Interviewer: This site on a TonB C-terminal domain-containing protein from Gammaproteobacteria mixes charged and greasy side chains along a helix, next to a strand. How does a nanobody cover the hydrocarbon without leaving the charges unpaired?

The target is: MLERTQRPRRKFISASTKEYKYASYMDAWRRKVERVGNLNYPKEAKRLNLSGSLRLDVALNKDGTINEITLRKSSGEKLLDDAAIKIVELAAPFSPFPENIENQVDVLHILRTWQFINNRSFR

The starting nanobody is: QVQLVESGGGLVRTGGSLRLSCAASGSSVSFYFAKWYRQAPGLQREWIATIFSDGTTRYASSVEGRFTGSRENEETVYLYLNNLEPEDTAVYYCEVLVVGSTRLYWGQGTQVTVSS

Backbone model:
């Protein structure tokens, strides 16, 4: 197992991020996760009519693979929290960083609140 | 701190089977998902299976149909290796994302050697 000996350059972005290169990357990432989540919407959440929201911090490596996943705020329902994390894992790997990000960032943290709405929509 | 221990590796003949396990040492933890990887000398680490907390699984095409992952309980996952071939020779690792943790944990690996 390789041990990391340098501190990676980390950048944190969210829906409030205005710089175009990061906002553009996050938008593409969001669309993929939403697509996968709606295709893989948790059946038990549908059956139980569960709705809720949670906040994830998904850290990506330059090649689009997952570095870390952190549950920043729970929905209060383990079923929904687990489902959101599963959806992110199913959607991985994501697009490699474009060159203008790759040159500056080793790990990109994307913070987003995800919602399970009306037992049929993930966004 | 969580420590993961892979076990169940060994020497088997072509066509043989093994059961690998990945378990937390010394404490009870739950995982969001567990992944199995393998690495042969001089090659890049290869993802082979993912086991989610709801029991669902995904497999790399190289092992689908021969390997089966399962969750035994909250802190132990297995990987059943069937119809083993010499090219399956590698160190097998598990990686988990533990409930309540921001980190992915890795074990030390377990050696699988498949002879003719």
């Amino acid at each position: 197992m390789l041990e990391r000996t340098q501190r990676p350059r980390r950048k944190f972005i969210s829906a409030s991020t205005k710089e175009y290169k990061y906002a553009s990357y996050m938008d593409a990432w969001r669309r993929k996760v939403e697509r996968v989540g709606n295709l893989n919407y948790p059946k038990e959440a549908k059956r139980l009519n569960l709705s809720g929201s949670l906040r994830l911090d998904v850290a990506l490596n330059k090649d689009g693979t997952i570095n870390e996943i952190t549950l920043r705020k729970s929905s209060g329902e383990k079923l929904l929290d687990d489902a959101a994390i599963k959806i992110v894992e199913l959607a991985a790997p994501f697009s490699p960083f474009p060159e203008n990000i790759e040159n500056q960032v080793d790990v990109l943290h994307i913070l987003r609140t995800w919602q399970f709405i009306n037992n049929r929509s993930f966004r | 701190q969580v420590q993961l221990v892979e076990s169940g590796g060994g020497l088997v003949r072509t066509g043989g089977s093994l059961r690998l396990s990945c378990a937390a040492s010394g404490s009870s933890v739950s995982f969001y998902f567990a992944k199995w990887y393998r690495q042969a000398p001089g090659l890049q680490r290869e993802w082979i299976a993912t086991i989610f907390s709801d029991g669902t699984t995904r497999y790399a095409s190289s092992v689908e149909g021969r390997f089966t992952g399962s969750r035994e309980n909250e802190e132990t996952v297995y990987l059943y290796l069937n119809n083993l071939e010499p090219e399956d020779t590698a160190v097998y690792y598990c990686e988990v994302l533990v409930v309540g943790s921001t980190r992915l944990y890795w074990g030390q690996g377990t050696q699988v050697t498949v002879s003719s």

Designer: It begins with aromatic rings and polar partners side by side. Numbering each chain sequentially, its Tyr32, Phe33 and Phe52 cover the target helix, which presents Asp82, Ile85, Lys86, Glu89 and Leu90. Binder Lys35 pairs with Glu89 and binder Asp54 with Lys86, while CDR3 meets the strand at target Ile69 and Thr70. All structures and outcomes here come from computation, not experiment. Each mutant is compared with the reference, the best design so far.

Interviewer: What does Y32L do in CDR1?

Designer: Predicted affinity falls sharply. Tyr32 lies against target Asp82 and Ile85, and with leucine the complex cannot be modelled reliably. Leucine is still hydrophobic, so greasiness alone seems insufficient here.

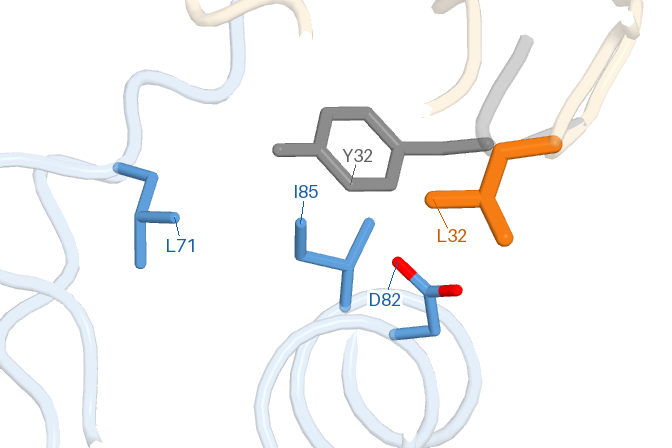
Y32L is shown near target Leu71, Asp82 and Ile85, with the old side chain gray, the new one orange and target residues blue. In every panel, a dashed line is a polar contact in that particular model; the text goes by what most predictions agree on, which may be fewer bonds.

Interviewer: And Y32R/F52Y?

Designer: That is a large predicted loss, with no trustworthy placement of the binder. Arginine could in principle pair with target Asp82, but it replaces the ring against Ile85. Meanwhile CDR2's Phe52, which rests on target Lys86, Glu89 and Leu90, gains a hydroxyl. Either change could be responsible.

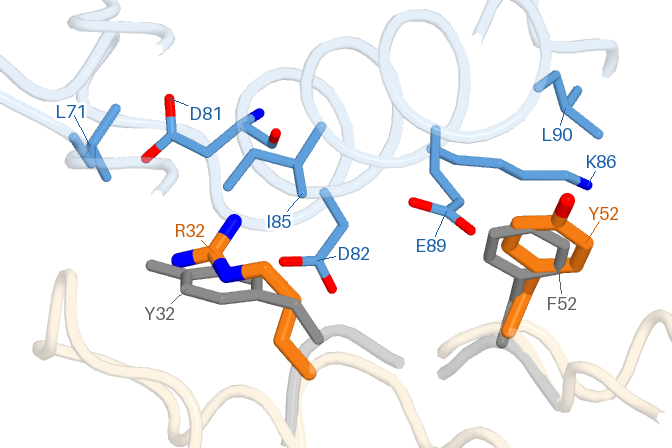
Y32R/F52Y is laid onto the reference pose near target Asp82, Ile85, Lys86, Glu89 and Leu90.

Interviewer: What about T56Y in CDR2?

Designer: Predicted affinity is essentially unchanged. Thr56 hydrogen-bonds to target Lys86, whereas tyrosine leans against that residue. One kind of contact apparently substitutes for the other, and the reference keeps threonine.

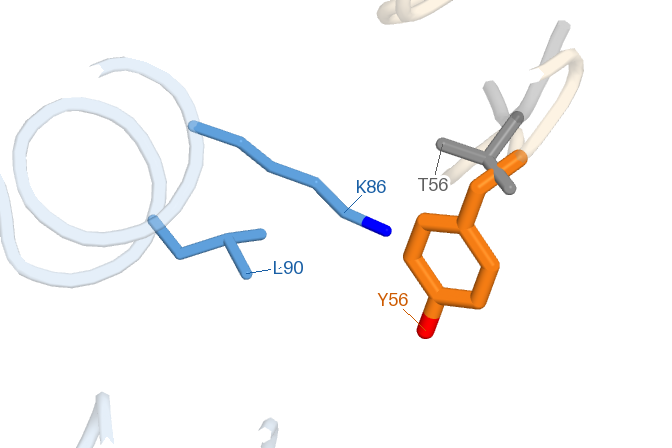
T56Y is shown beside target Lys86 and Leu90.

Interviewer: How does L104F in CDR3 fare?

Designer: Predicted affinity rises. Leu104 only grazes target Ile66 and Asn67, where a loop enters the strand, while phenylalanine settles against both. The broader ring probably closes a gap that leucine leaves. Phe104 joins the reference.

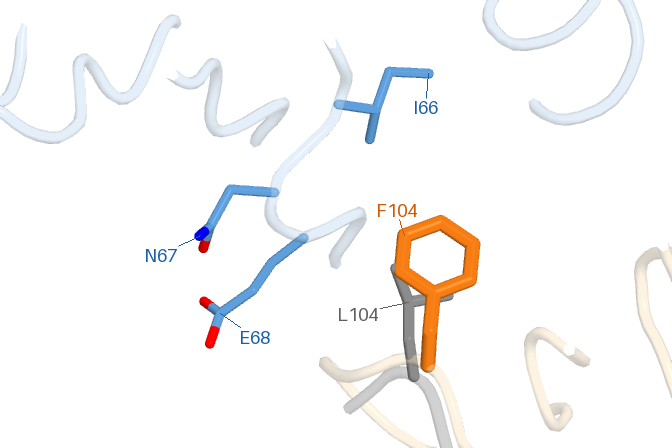
L104F is shown beside target Ile66, Asn67 and Glu68.

Interviewer: And R58K/T102S?

Designer: The pair is expected to help. In CDR2, Lys58 keeps arginine's contact with target Leu90. In CDR3, Ser102 stays against target Thr70 and adds a backbone-to-backbone hydrogen bond with Ile69. Dropping threonine's methyl may let the main chain approach the strand, though the credit cannot be divided between the mutations. Both are carried forward.

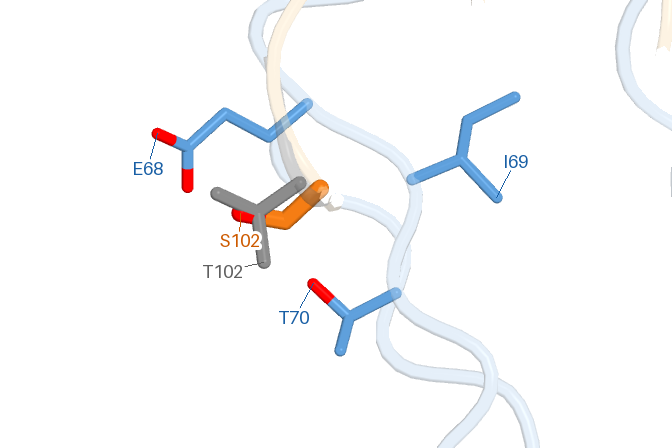
T102S is shown beside target Glu68, Ile69 and Thr70.

Interviewer: What happens with F52A/D54E?

Designer: Predicted affinity drops steeply, and no dependable complex emerges. Alanine strips away the ring covering target Lys86, Glu89 and Leu90. Glutamate keeps the charge of Asp54 but extends it by a carbon, which could disturb the salt bridge to Lys86.

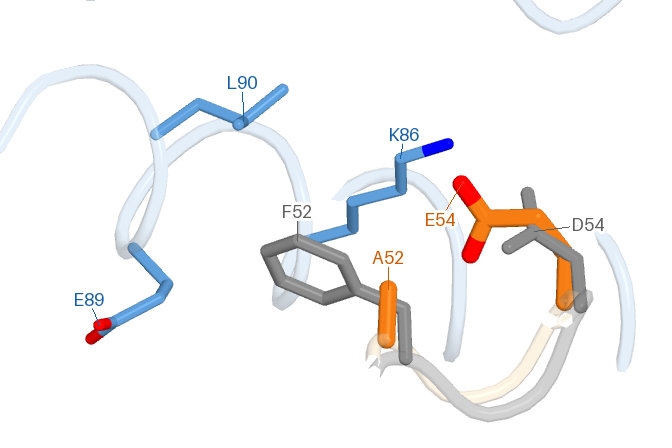
F52A/D54E is laid onto the reference pose near target Lys86, Glu89 and Leu90.

Interviewer: And F52W/S102T?

Designer: It is expected to hurt badly. Trp52 touches the same helix residues as phenylalanine, but Thr102 lacks the backbone bond to target Ile69. Elsewhere, binder Phe33 leaves target Ile85, binder Ser53 loses its hydrogen bond to Asp82, and binder Phe104 leaves Asn67. The added bulk may unseat the binder slightly across the whole site.

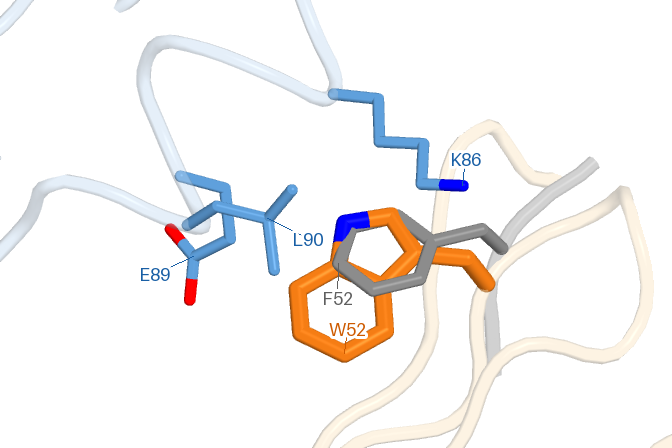
F52W is shown against target Lys86, Glu89 and Leu90.

Interviewer: What does Y32W/S53Q give?

Designer: A large predicted loss, with the binding arrangement left uncertain. Both original residues meet target Asp82, Tyr32 by close contact and Ser53 by a hydrogen bond. Tryptophan is aromatic too, but may have the wrong shape, and glutamine moves the polar group farther out. Their effects cannot be separated.

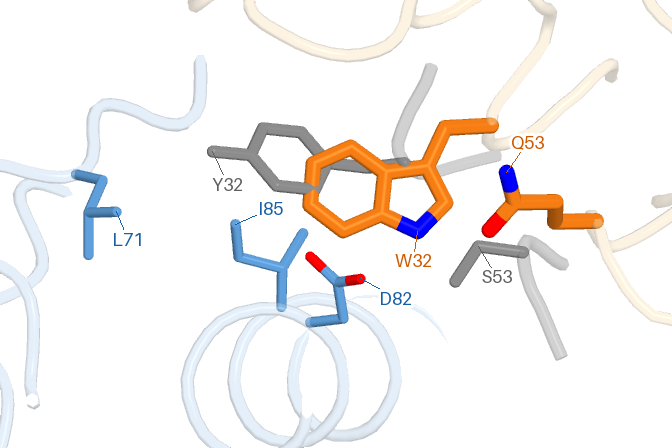
Y32W/S53Q is shown near target Leu71, Asp82 and Ile85.

Interviewer: How about F33M/F52I?

Designer: Predicted affinity falls a long way, and the model cannot settle on a complex. Phe33 lies against target Ile85 and Glu89, and Phe52 continues that cover to Leu90. The replacements are hydrophobic, but a flexible chain and a branched one may not reproduce the flat faces of the rings.

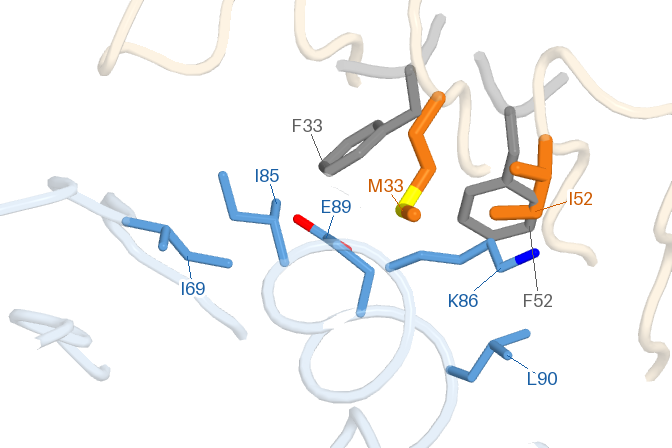
F33M/F52I is shown near target Ile69, Ile85, Lys86, Glu89 and Leu90.

Interviewer: And Y32G/F52I?

Designer: The predicted loss is severe, with no reliable docking. Glycine leaves no side chain to meet target Asp82 and Ile85, and isoleucine removes the ring over Lys86, Glu89 and Leu90. Much of the helix presumably goes uncovered.

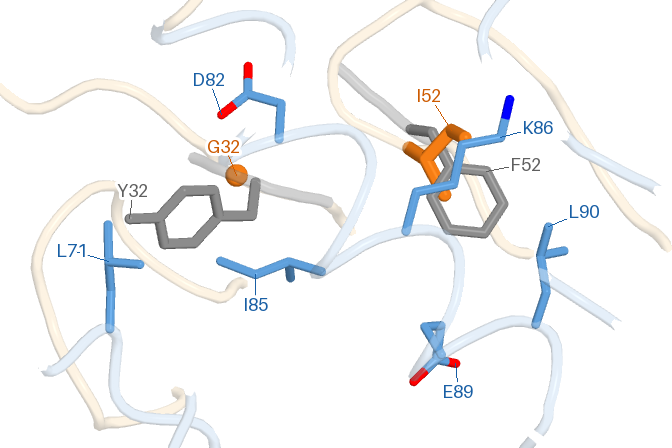
Y32G/F52I is laid onto the reference pose near target Asp82, Ile85, Lys86, Glu89 and Leu90.

Interviewer: What does D54T do by itself?

Designer: It is expected to hurt greatly, leaving no credible model of the complex. Asp54 forms a salt bridge with target Lys86, and threonine can hydrogen-bond but carries no charge. Since nothing else changes, I infer that a well-placed carboxylate matters here.

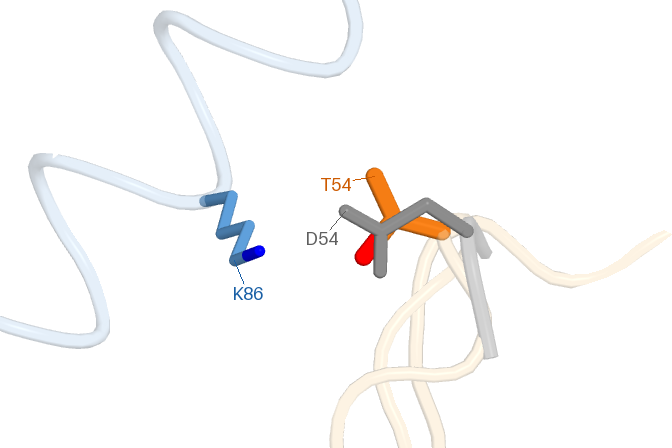
D54T is laid onto the reference pose beside target Lys86.

Interviewer: And S53G/L97D?

Designer: Predicted affinity plunges, and the binder's position becomes uncertain. Glycine gives up the hydroxyl that bonds to target Asp82. In CDR3, aspartate puts a charge where Leu97 meets target Ile69. Burying a carboxylate against hydrocarbon is usually costly, though this pair does not isolate that effect.

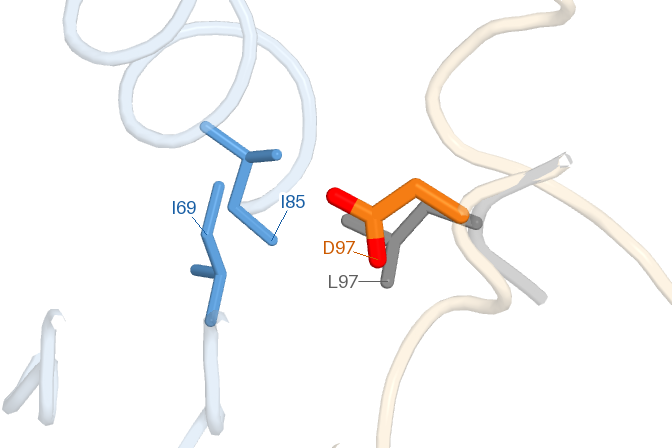
L97D is laid onto the reference pose near target Ile69 and Ile85.

Interviewer: What about Y32Q/K35R?

Designer: The result is a large predicted loss. Arg35 preserves the salt bridge to target Glu89, but Gln32 only brushes Asp82 and Ile85. Binder Phe33, Ser53 and Leu97 lose their contacts with target Ile85, Asp82 and Ile69, respectively. Binder Thr50 now meets Glu89, and binder Lys58 bonds to the backbone of target Ala92, but these additions apparently do not compensate.

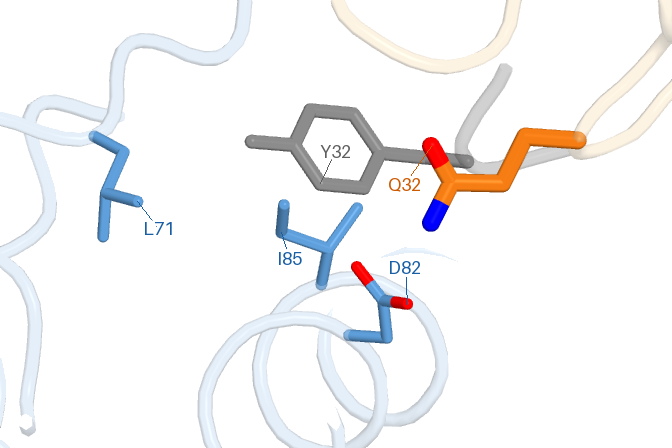
Y32Q is shown near target Leu71, Asp82 and Ile85.

Interviewer: How does S53R/S101R compare?

Designer: It brings a predicted gain. Where Ser53 offers a hydrogen bond, Arg53 lies against target Asp82 and forms a salt bridge. In CDR3, Arg101 only skims target Ile69, as serine does, while binder Ser102 trades its close fit with Thr70 for a hydrogen bond. The charge pair is the likeliest explanation, although neither mutation appears alone. Both enter the reference.

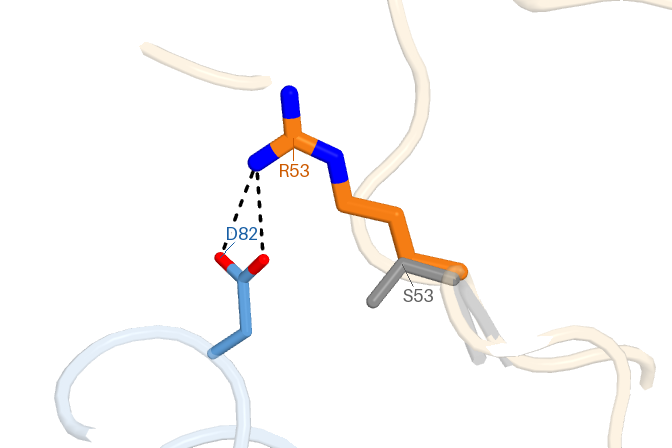
S53R is shown beside target Asp82.

Interviewer: And T50L/F52Y in CDR2?

Designer: Predicted affinity falls heavily, without a convincing bound arrangement. Thr50 has only a glancing contact with target Glu89, so leucine would bring extra hydrocarbon near a charge. Tyrosine adds a hydroxyl to the ring against Lys86, Glu89 and Leu90. Crowding is plausible, but no dependable contacts confirm it.

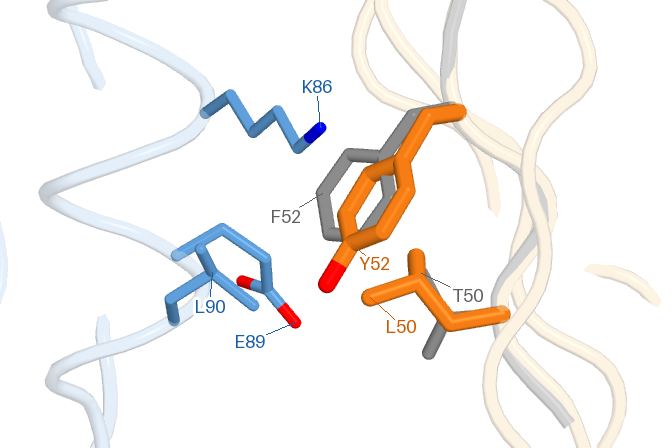
T50L/F52Y is laid onto the reference pose near target Lys86, Glu89 and Leu90.

Interviewer: What comes of F33L/F104T?

Designer: It is expected to hurt a great deal, and the predicted complex is unreliable. Position 33 loses its ring against target Ile85 and Glu89, and position 104 loses its ring against Ile66 and Asn67. Smaller side chains probably loosen the fit at both places.

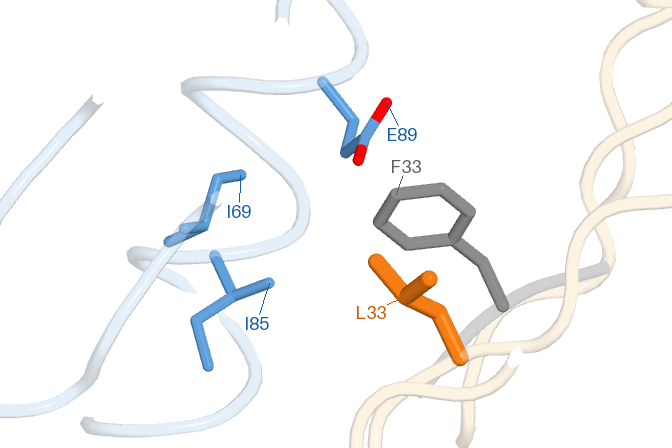
F33L is shown near target Ile69, Ile85 and Glu89.

Interviewer: And F52W/R101T?

Designer: The predicted loss is large. Trp52 still reaches target Lys86, Glu89 and Leu90, but Thr101 makes no lasting contact and the binder shifts. Its Lys58 leaves target Leu90, and its Ser102 loses both a contact with Glu68 and the backbone bond to Ile69. Both tryptophan-52 mutants lose contacts elsewhere, which suggests the larger ring fits at its neighbors' expense.

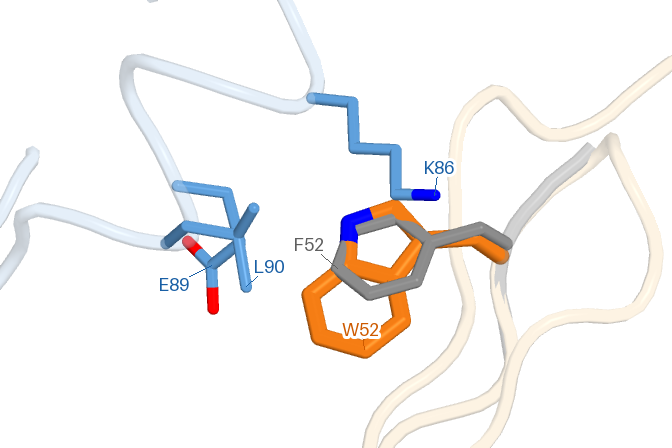
F52W is shown against target Lys86, Glu89 and Leu90.

Interviewer: Which design is best overall?

Designer: The one carrying S53R/R58K/S101R/T102S/L104F. Its predicted affinity is far above the start's, and its interface is modelled with confidence.

Its sequence is: QVQLVESGGGLVRTGGSLRLSCAASGSSVSFYFAKWYRQAPGLQREWIATIFRDGTTKYASSVEGRFTGSRENEETVYLYLNNLEPEDTAVYYCEVLVVGRSRFYWGQGTQVTVSS

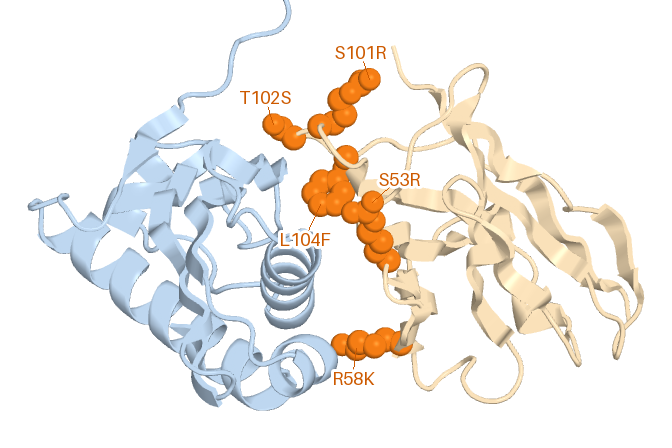
The whole final complex shows the target in pale blue, the binder in pale orange and the side chains that differ from the start as orange spheres.

Interviewer: So what does this target want from a binder?

Designer: On the helix, the predictions favor the rings of binder Tyr32, Phe33 and Phe52, with opposite charges alongside: binder Arg53 for target Asp82, Asp54 for Lys86, and Lys35 for Glu89. Binder Lys58 rests on Leu90, and position 56 accepts threonine or tyrosine. Along the strand, they favor hydrophobic Leu97 against target Ile69, a small Ser102 whose backbone bonds to that residue, and Phe104 against Ile66 and Asn67.

The evidence is cleanest at binder positions 32, 54 and 104, where single mutations change the outcome; Phe33, Phe52 and Leu97 change only alongside other mutations. With that caution, the predictions argue against shrinking or enlarging the helix-facing rings, removing the acid that meets Lys86, or pressing a charge against Ile69.